Client: The site mixes exposed aromatic rings, arginines and strand edges with backbone groups to satisfy. How does a nanobody suit all three?

Consultant: It has to cover the greasy patches while giving a partner to the polar groups it buries. Here the target is a TonB C-terminal domain-containing protein from Capnocytophaga. Every structure and outcome I describe is a model's prediction, unverified by experiment.

Client: The target sequence is: MLNSCNSIKNHKNKEMTISKFYDVDSVLMFENRSKNGEWIKSMWYTKEGKKYKFQLFPYEQQVKIFENQKDYDSFLLKNHRDIDYDFVGTYHVRLLVSKKGEIIDGRVIRKTQGCQPCDTLALQTIEIMKKKVKAVMYNKKANATTTIRIPFGKVYGKIKSY

The starting nanobody, numbered sequentially along its chain, is: QVQLVETGGGLVQAGGSLRLSCAASGNLSRLKLVGWFRQAPGKQRELVAAITSDRVTGYADSVKGRFTISRDNTKGSVYLQMNSLKPEDTAVYYCAASEDMALNGSGAYWGRGTQVTVSS

Co-folded model of the target and the binder:
């Protein structure tokens, strides 16, 4: 009982925590650092080992990858290769975007299981996004992240991705 | 796949308090980020407060010091304690959650909302 009270006081004064977040292959993607329960910074790690600071709070509406769904649909029709067998699914990708709107990195964080060729195709589409897409940054003072969906299957010609 | 249900809204006089609750179907620990948004008539929806699965919090400037977000992983609920309420806090309040640490992403889950009305 008494030890619990002392521990509570110590935690209030000096507590630092790190939370780790991983991609679909369990590879470290980013860390959040907080002090006494309040966010301090987030650090992104590319698979190549590069580090980027980014702003997680309070700026959840900091970045837009495509102006609207029509723009994304057009991008997918031109650049996204789909599969040639019966599968319908979605790959969820977290993107790191620079303060200038350049897509720095993209990691698959969830996927519909059952399509190993989709793994390679999703990565190819991410690489094309990095080369061809400039995001709209609402807060141009910091790097930011967001999530986008890459679709596969049945909806050829009318991409129903968001 | 995940349902969020808000409760605790209602009518309160200025200076009063309300506590909003957000119950999530399934395991709350898979929801890496949970937040409260509000939308007043004729205004854009805005983030009010957010909390991570390890209880790191963030707040909009307009509510700092008055609102407190918390989570109870045992009960699977997230709470917004709203003190010193002002008529400007009148809005529909929505709970939102993400497995991805991004409430601005296409994968966020949203509740139906609960009305909070603060009378002068």

The best design so far serves as the reference, and the changes are all in the binder. Does isoleucine in place of Asp100 leave affinity intact?

Consultant: No, predicted affinity drops sharply. In CDR3, Asp100 forms a salt bridge with the target's Arg110, rests against Ile109 and hydrogen-bonds through its backbone to Arg94. The mutant has no reliable pose, plausibly because isoleucine cannot complement that positive patch.

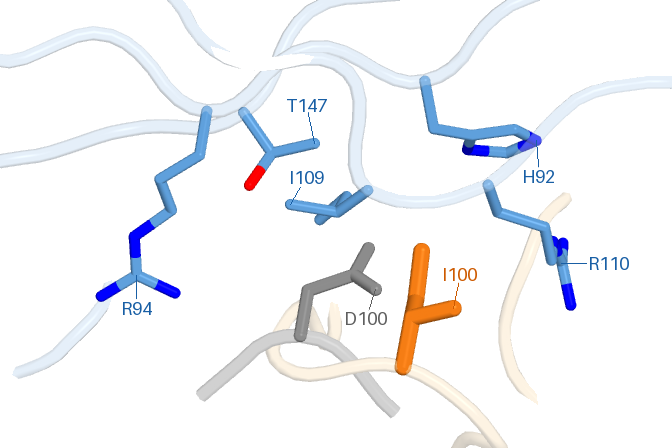
Isoleucine in place of Asp100 near the target's Arg94, Ile109 and Arg110, with the old side chain gray, the new one orange and target residues blue. These views use one predicted model apiece and draw its polar contacts as dashes; the text goes by what most predictions agree on, which may be fewer bonds.

Client: Does the mutant with glutamate in place of Asp100, lysine in place of Asn104 and methionine in place of Ser106 lose affinity?

Consultant: Yes, a large loss is predicted. Asn104 originally lies against the target's Glu60 and Gln61, while Ser106 only grazes the surface. Glutamate preserves the charge at 100, but no convincing pose emerges, and the three changes cannot be separated.

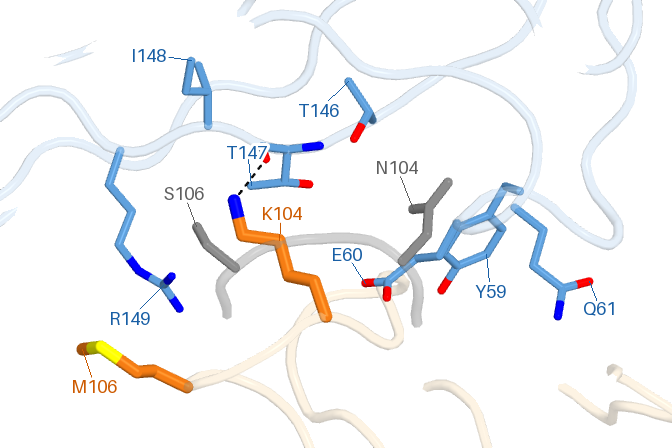
Lysine in place of Asn104 and methionine in place of Ser106, with the target's Glu60, Gln61, Thr147 and Arg149.

Client: Are isoleucine in place of Gly58, proline in place of Leu103 and histidine in place of Gly107 expected to enhance or reduce affinity?

Consultant: They are expected to reduce it. The original residues just brush the target's Phe57, Glu60 and Arg149, respectively. The mutant's placement is uncertain, so contacts offer no explanation.

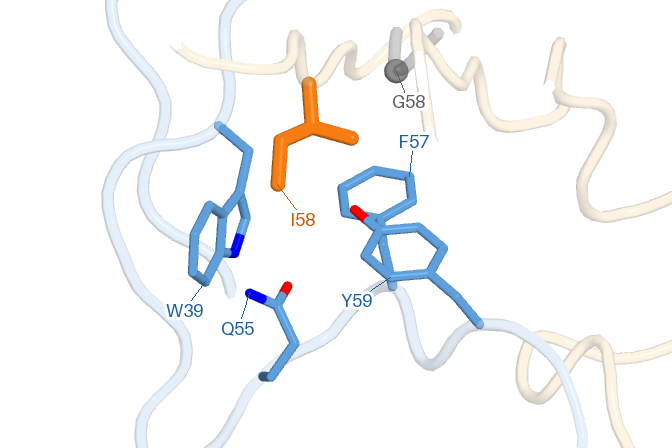
Isoleucine in place of Gly58, with the target's Trp39, Phe57 and Tyr59.

Client: Do aspartate in place of Ala102, glycine in place of Asn104 and tyrosine in place of Ser106 leave affinity intact?

Consultant: Predicted affinity actually increases, and this becomes the reference. Where alanine hardly reached the target, Asp102 packs against Thr146 and hydrogen-bonds to Thr147's side chain and backbone. Gly104 gives up the Glu60 and Gln61 contacts, and Tyr106 touches only lightly. The binder's framework Leu47 also meets the target's Phe57 and Tyr59. Aspartate is a tempting explanation, but this mutant doesn't isolate it.

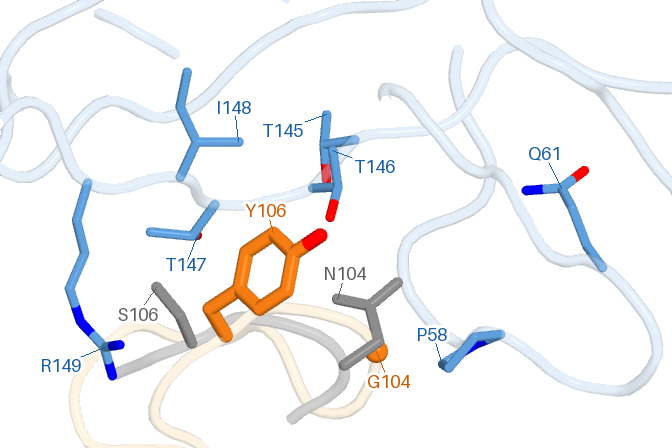
Glycine in place of Asn104 and tyrosine in place of Ser106, with the target's Pro58, Gln61, Thr147 and Arg149.

Client: Is affinity lost with proline in place of Thr57, arginine in place of the binder's Tyr59 and threonine in place of Met101?

Consultant: Yes, heavily, in the prediction. Thr57 in CDR2 pairs its backbone with the target's Gly37 and Trp39; proline, lacking an amide hydrogen, merely rests on Gly37. Arg59 keeps tyrosine's backbone bond. Thr101 still touches the target's Phe21 but trades Leu56 for Phe30. The broken pairing may matter, though blame cannot be assigned.

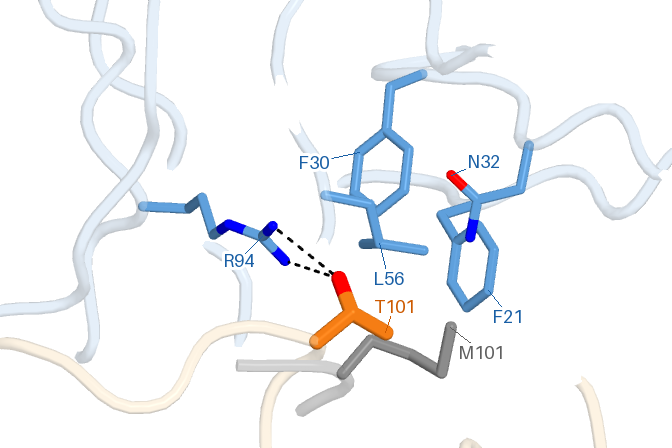
Threonine in place of Met101, with the target's Phe21, Phe30, Leu56 and Arg94.

Client: Is isoleucine in place of Val56 expected to be enhancing or reducing?

Consultant: Expected to be enhancing, so it joins the reference. Both residues sit against the target's Ser34 and Trp39, and the extra carbon probably fills that space more snugly.

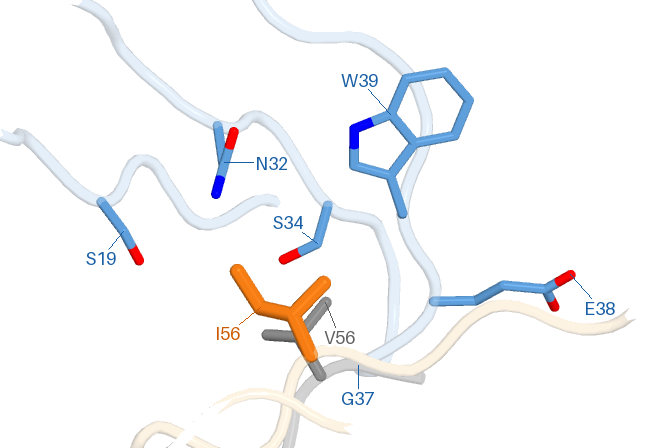
Isoleucine in place of Val56, with the target's Ser34 and Trp39.

Client: Does affinity survive asparagine in place of Gly58, asparagine in place of Asp102 and lysine in place of Gly107?

Consultant: No, it is predicted to fall steeply. Asn58 leans on the target's Phe57, but the binder's Leu47 loses that ring. Asn102 exchanges the Thr147 bonds for one to Thr145's backbone, and Lys107 finds no lasting partner.

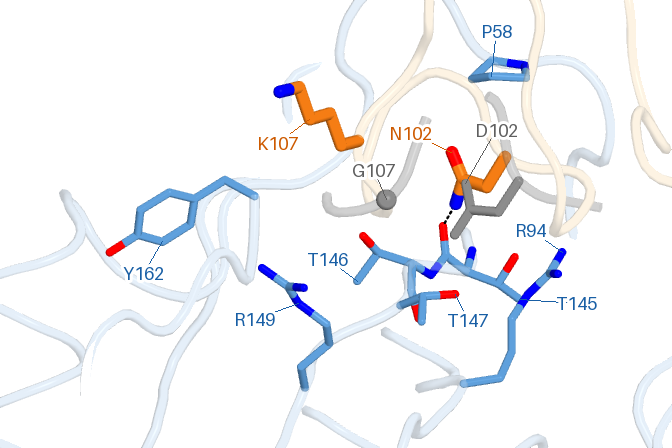
Asparagine in place of Asp102 and lysine in place of Gly107, with the target's Thr145, Thr146, Thr147 and Arg149.

Client: Does the mutant with histidine in place of Gly105 lose affinity?

Consultant: Yes, a loss is predicted. Glycine skims the target's Thr146 and Thr147, whereas histidine skims Val63 and Ser161. The binder's Tyr106 loses the backbone pairing it has with Thr147 in the reference, suggesting that the ring displaces the loop.

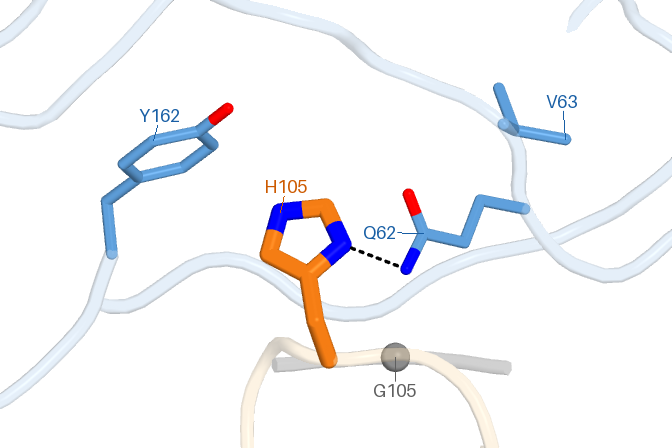
Histidine in place of Gly105, with the old binder overlaid on the new pose and the target's Gln62, Val63 and Tyr162.

Client: Is asparagine in place of Asp102, on its own, expected to enhance or reduce affinity?

Consultant: It is expected to reduce it greatly. Again the bonds to the target's Thr147 give way to one with Thr145. Asparagine is similar in size but neutral, with a donor replacing one acceptor oxygen, so the carboxylate appears to matter. This change alone could account for the earlier triple mutant containing it.

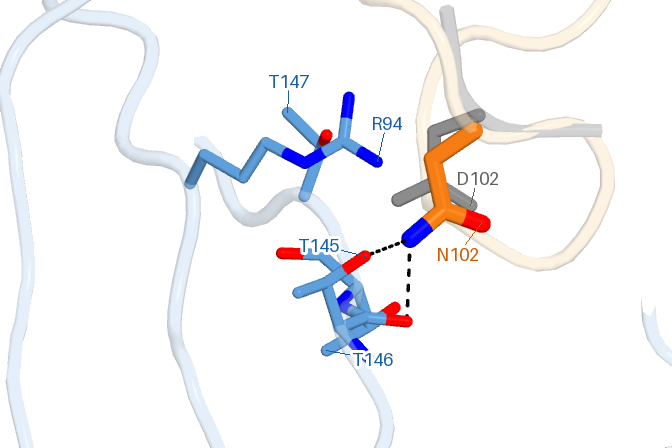
Asparagine in place of Asp102, with the target's Arg94, Thr145, Thr146 and Thr147.

Client: Do serine in place of Asp54, proline in place of Gly58 and phenylalanine in place of the binder's Tyr59 leave affinity intact?

Consultant: No, the modelled drop is large. Position 54 loses its hydrogen bond to the target's Ser19, and position 59 its backbone bond to the target's Tyr59. Pro58 packs against the target's Phe57 and Tyr59, but the pose shifts, and no single cause stands out.

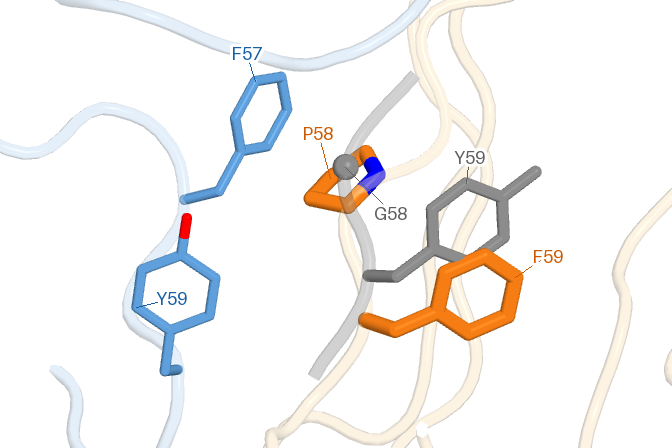
Proline in place of Gly58 and phenylalanine in place of the binder's Tyr59, with the target's Phe57 and Tyr59.

Client: Is affinity lost with phenylalanine in place of Leu33, arginine in place of Gly58 and aspartate in place of Tyr106?

Consultant: Yes, the prediction is far weaker. In CDR1, Phe33 covers the target's Phe57 as leucine does, and Arg58 reaches Trp39 and Phe57. Asp106 keeps the Thr147 pairing and swaps Ser161 and Tyr162 for Arg149. However, the binder's Leu47 loses its hold on the target's Phe57 and Tyr59, perhaps through crowding.

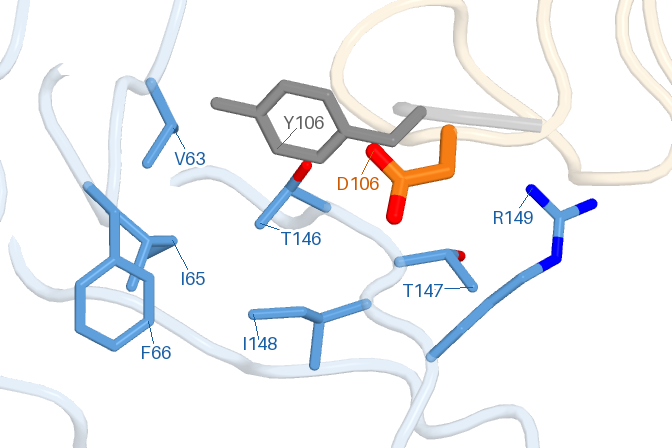
Aspartate in place of Tyr106, with the target's Thr146, Thr147 and Arg149.

Client: Is asparagine in place of Gly104 expected to be enhancing or reducing?

Consultant: Enhancing, by prediction, and it enters the reference. Glycine scarcely meets the target. Asparagine nestles among its Pro58, Gln62, Val63 and Thr146, hydrogen-bonding to Gln62, Thr145 and Thr146. This restores the starting residue with different partners, presumably because the surrounding changes reposition the loop.

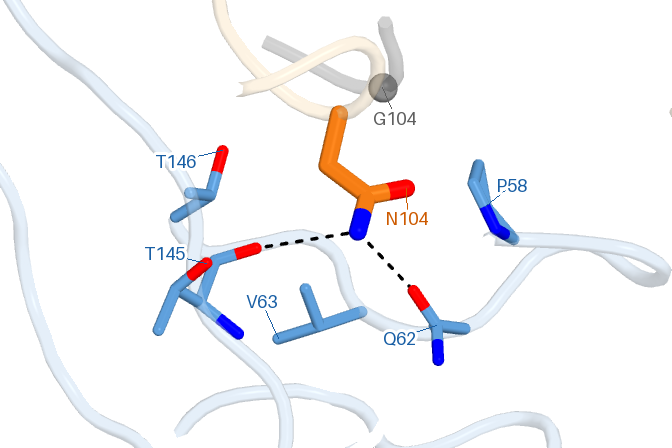
Asparagine in place of Gly104, with the target's Pro58, Gln62, Val63, Thr145 and Thr146.

Client: Does tyrosine in place of Gly105 leave affinity intact?

Consultant: No, computed affinity falls a long way. Tyrosine goes beyond glycine's light touch, bonding to the target's His92 and packing against Thr147. But the binder's Thr57 loses its pairing with the target's Trp39, and Met101 loses Leu56. As with histidine, a ring here seems to disturb contacts elsewhere.

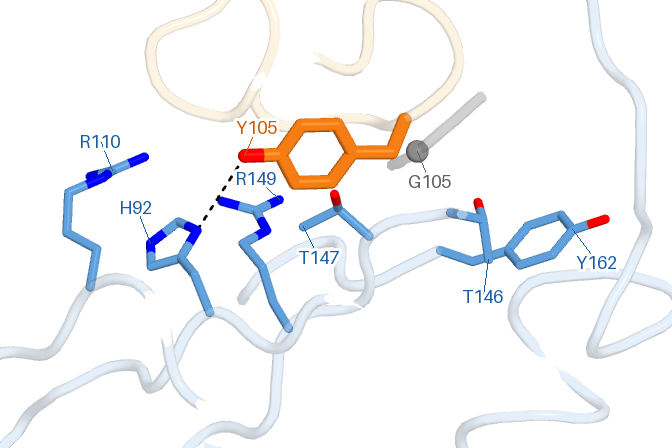
Tyrosine in place of Gly105, with the target's His92, Thr146 and Thr147.

Client: Does the mutant with aspartate in place of Glu99 lose affinity?

Consultant: Yes, it is predicted to. Glu99 forms a salt bridge with the target's Arg110 in the starting design, but by now either acid only grazes it. Shorter reach might matter; the contacts don't settle it.

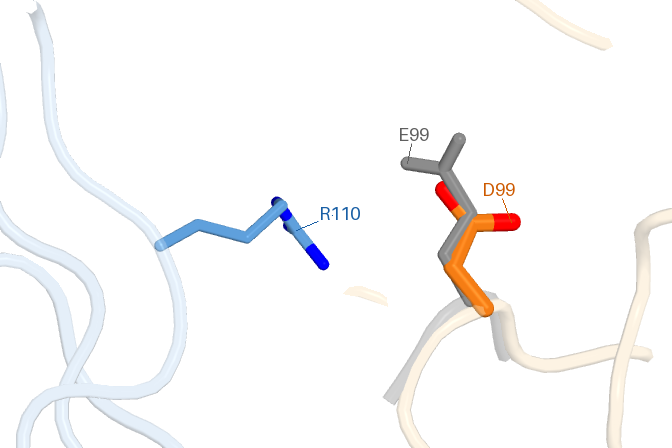
Aspartate in place of Glu99, with the target's Arg110.

Client: Is valine in place of Thr57 expected to enhance or reduce affinity?

Consultant: Expected to do neither, so threonine stays. Valine loses one hydrogen bond to the target's Gly37 but touches Glu38 and preserves the backbone pairing with Gly37 and Trp39. The hydroxyl therefore looks dispensable.

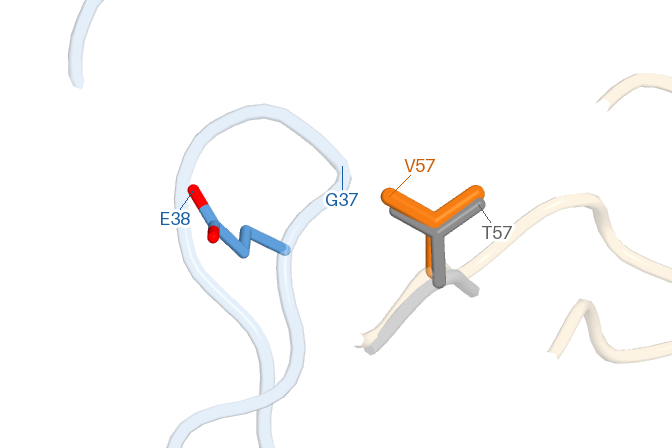
Valine in place of Thr57, with the target's Gly37 and Glu38.

Client: Does tyrosine in place of Asn104 leave affinity intact?

Consultant: No, predicted affinity drops markedly. Tyrosine abandons asparagine's network for the target's Tyr59 and Glu60, and the binder's Phe37 and Leu47 lose contacts. The ring is probably too large for asparagine's niche.

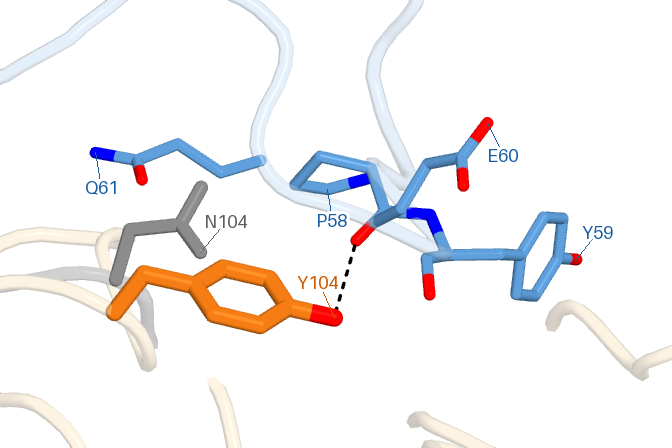
Tyrosine in place of Asn104, with the old binder overlaid on the new pose and the target's Pro58, Tyr59, Glu60 and Gln61.

Client: Which design comes out best overall?

Consultant: The one carrying isoleucine in place of Val56, aspartate in place of Ala102 and tyrosine in place of Ser106, with Asn104 restored. It is predicted to bind far better than the start, with a confidently modelled interface.

Its sequence is: QVQLVETGGGLVQAGGSLRLSCAASGNLSRLKLVGWFRQAPGKQRELVAAITSDRITGYADSVKGRFTISRDNTKGSVYLQMNSLKPEDTAVYYCAASEDMDLNGYGAYWGRGTQVTVSS

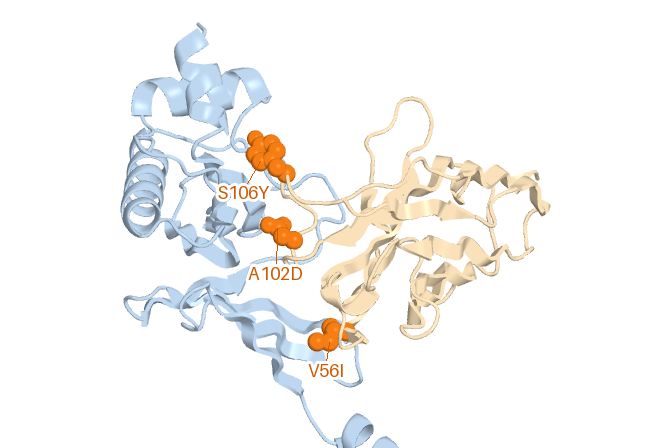
The final complex, with the target pale blue, the binder pale orange and side chains that differ from the start as orange spheres.

Client: So what does this target want from a binder?

Consultant: The predictions favor a polar CDR3 network: Asp100 against the target's Arg110, Asp102 at Thr147, and compact Asn104 between Gln62 and Thr146. They favor hydrophobic cover beside it, with Met101 on the target's Phe21, Phe30 and Leu56, Ile56 on Trp39, and Leu33, Leu47 and Ala50 around Phe57. Binder positions 47, 57 and 106 supply backbone pairing, with threonine or valine serving at 57.

They disfavor neutral replacements for the aspartates at 100 and 102, shortening Glu99, and rings at 104 or 105. Replacing Gly58 or putting proline at 57 also looks risky, though those changes only appear alongside others.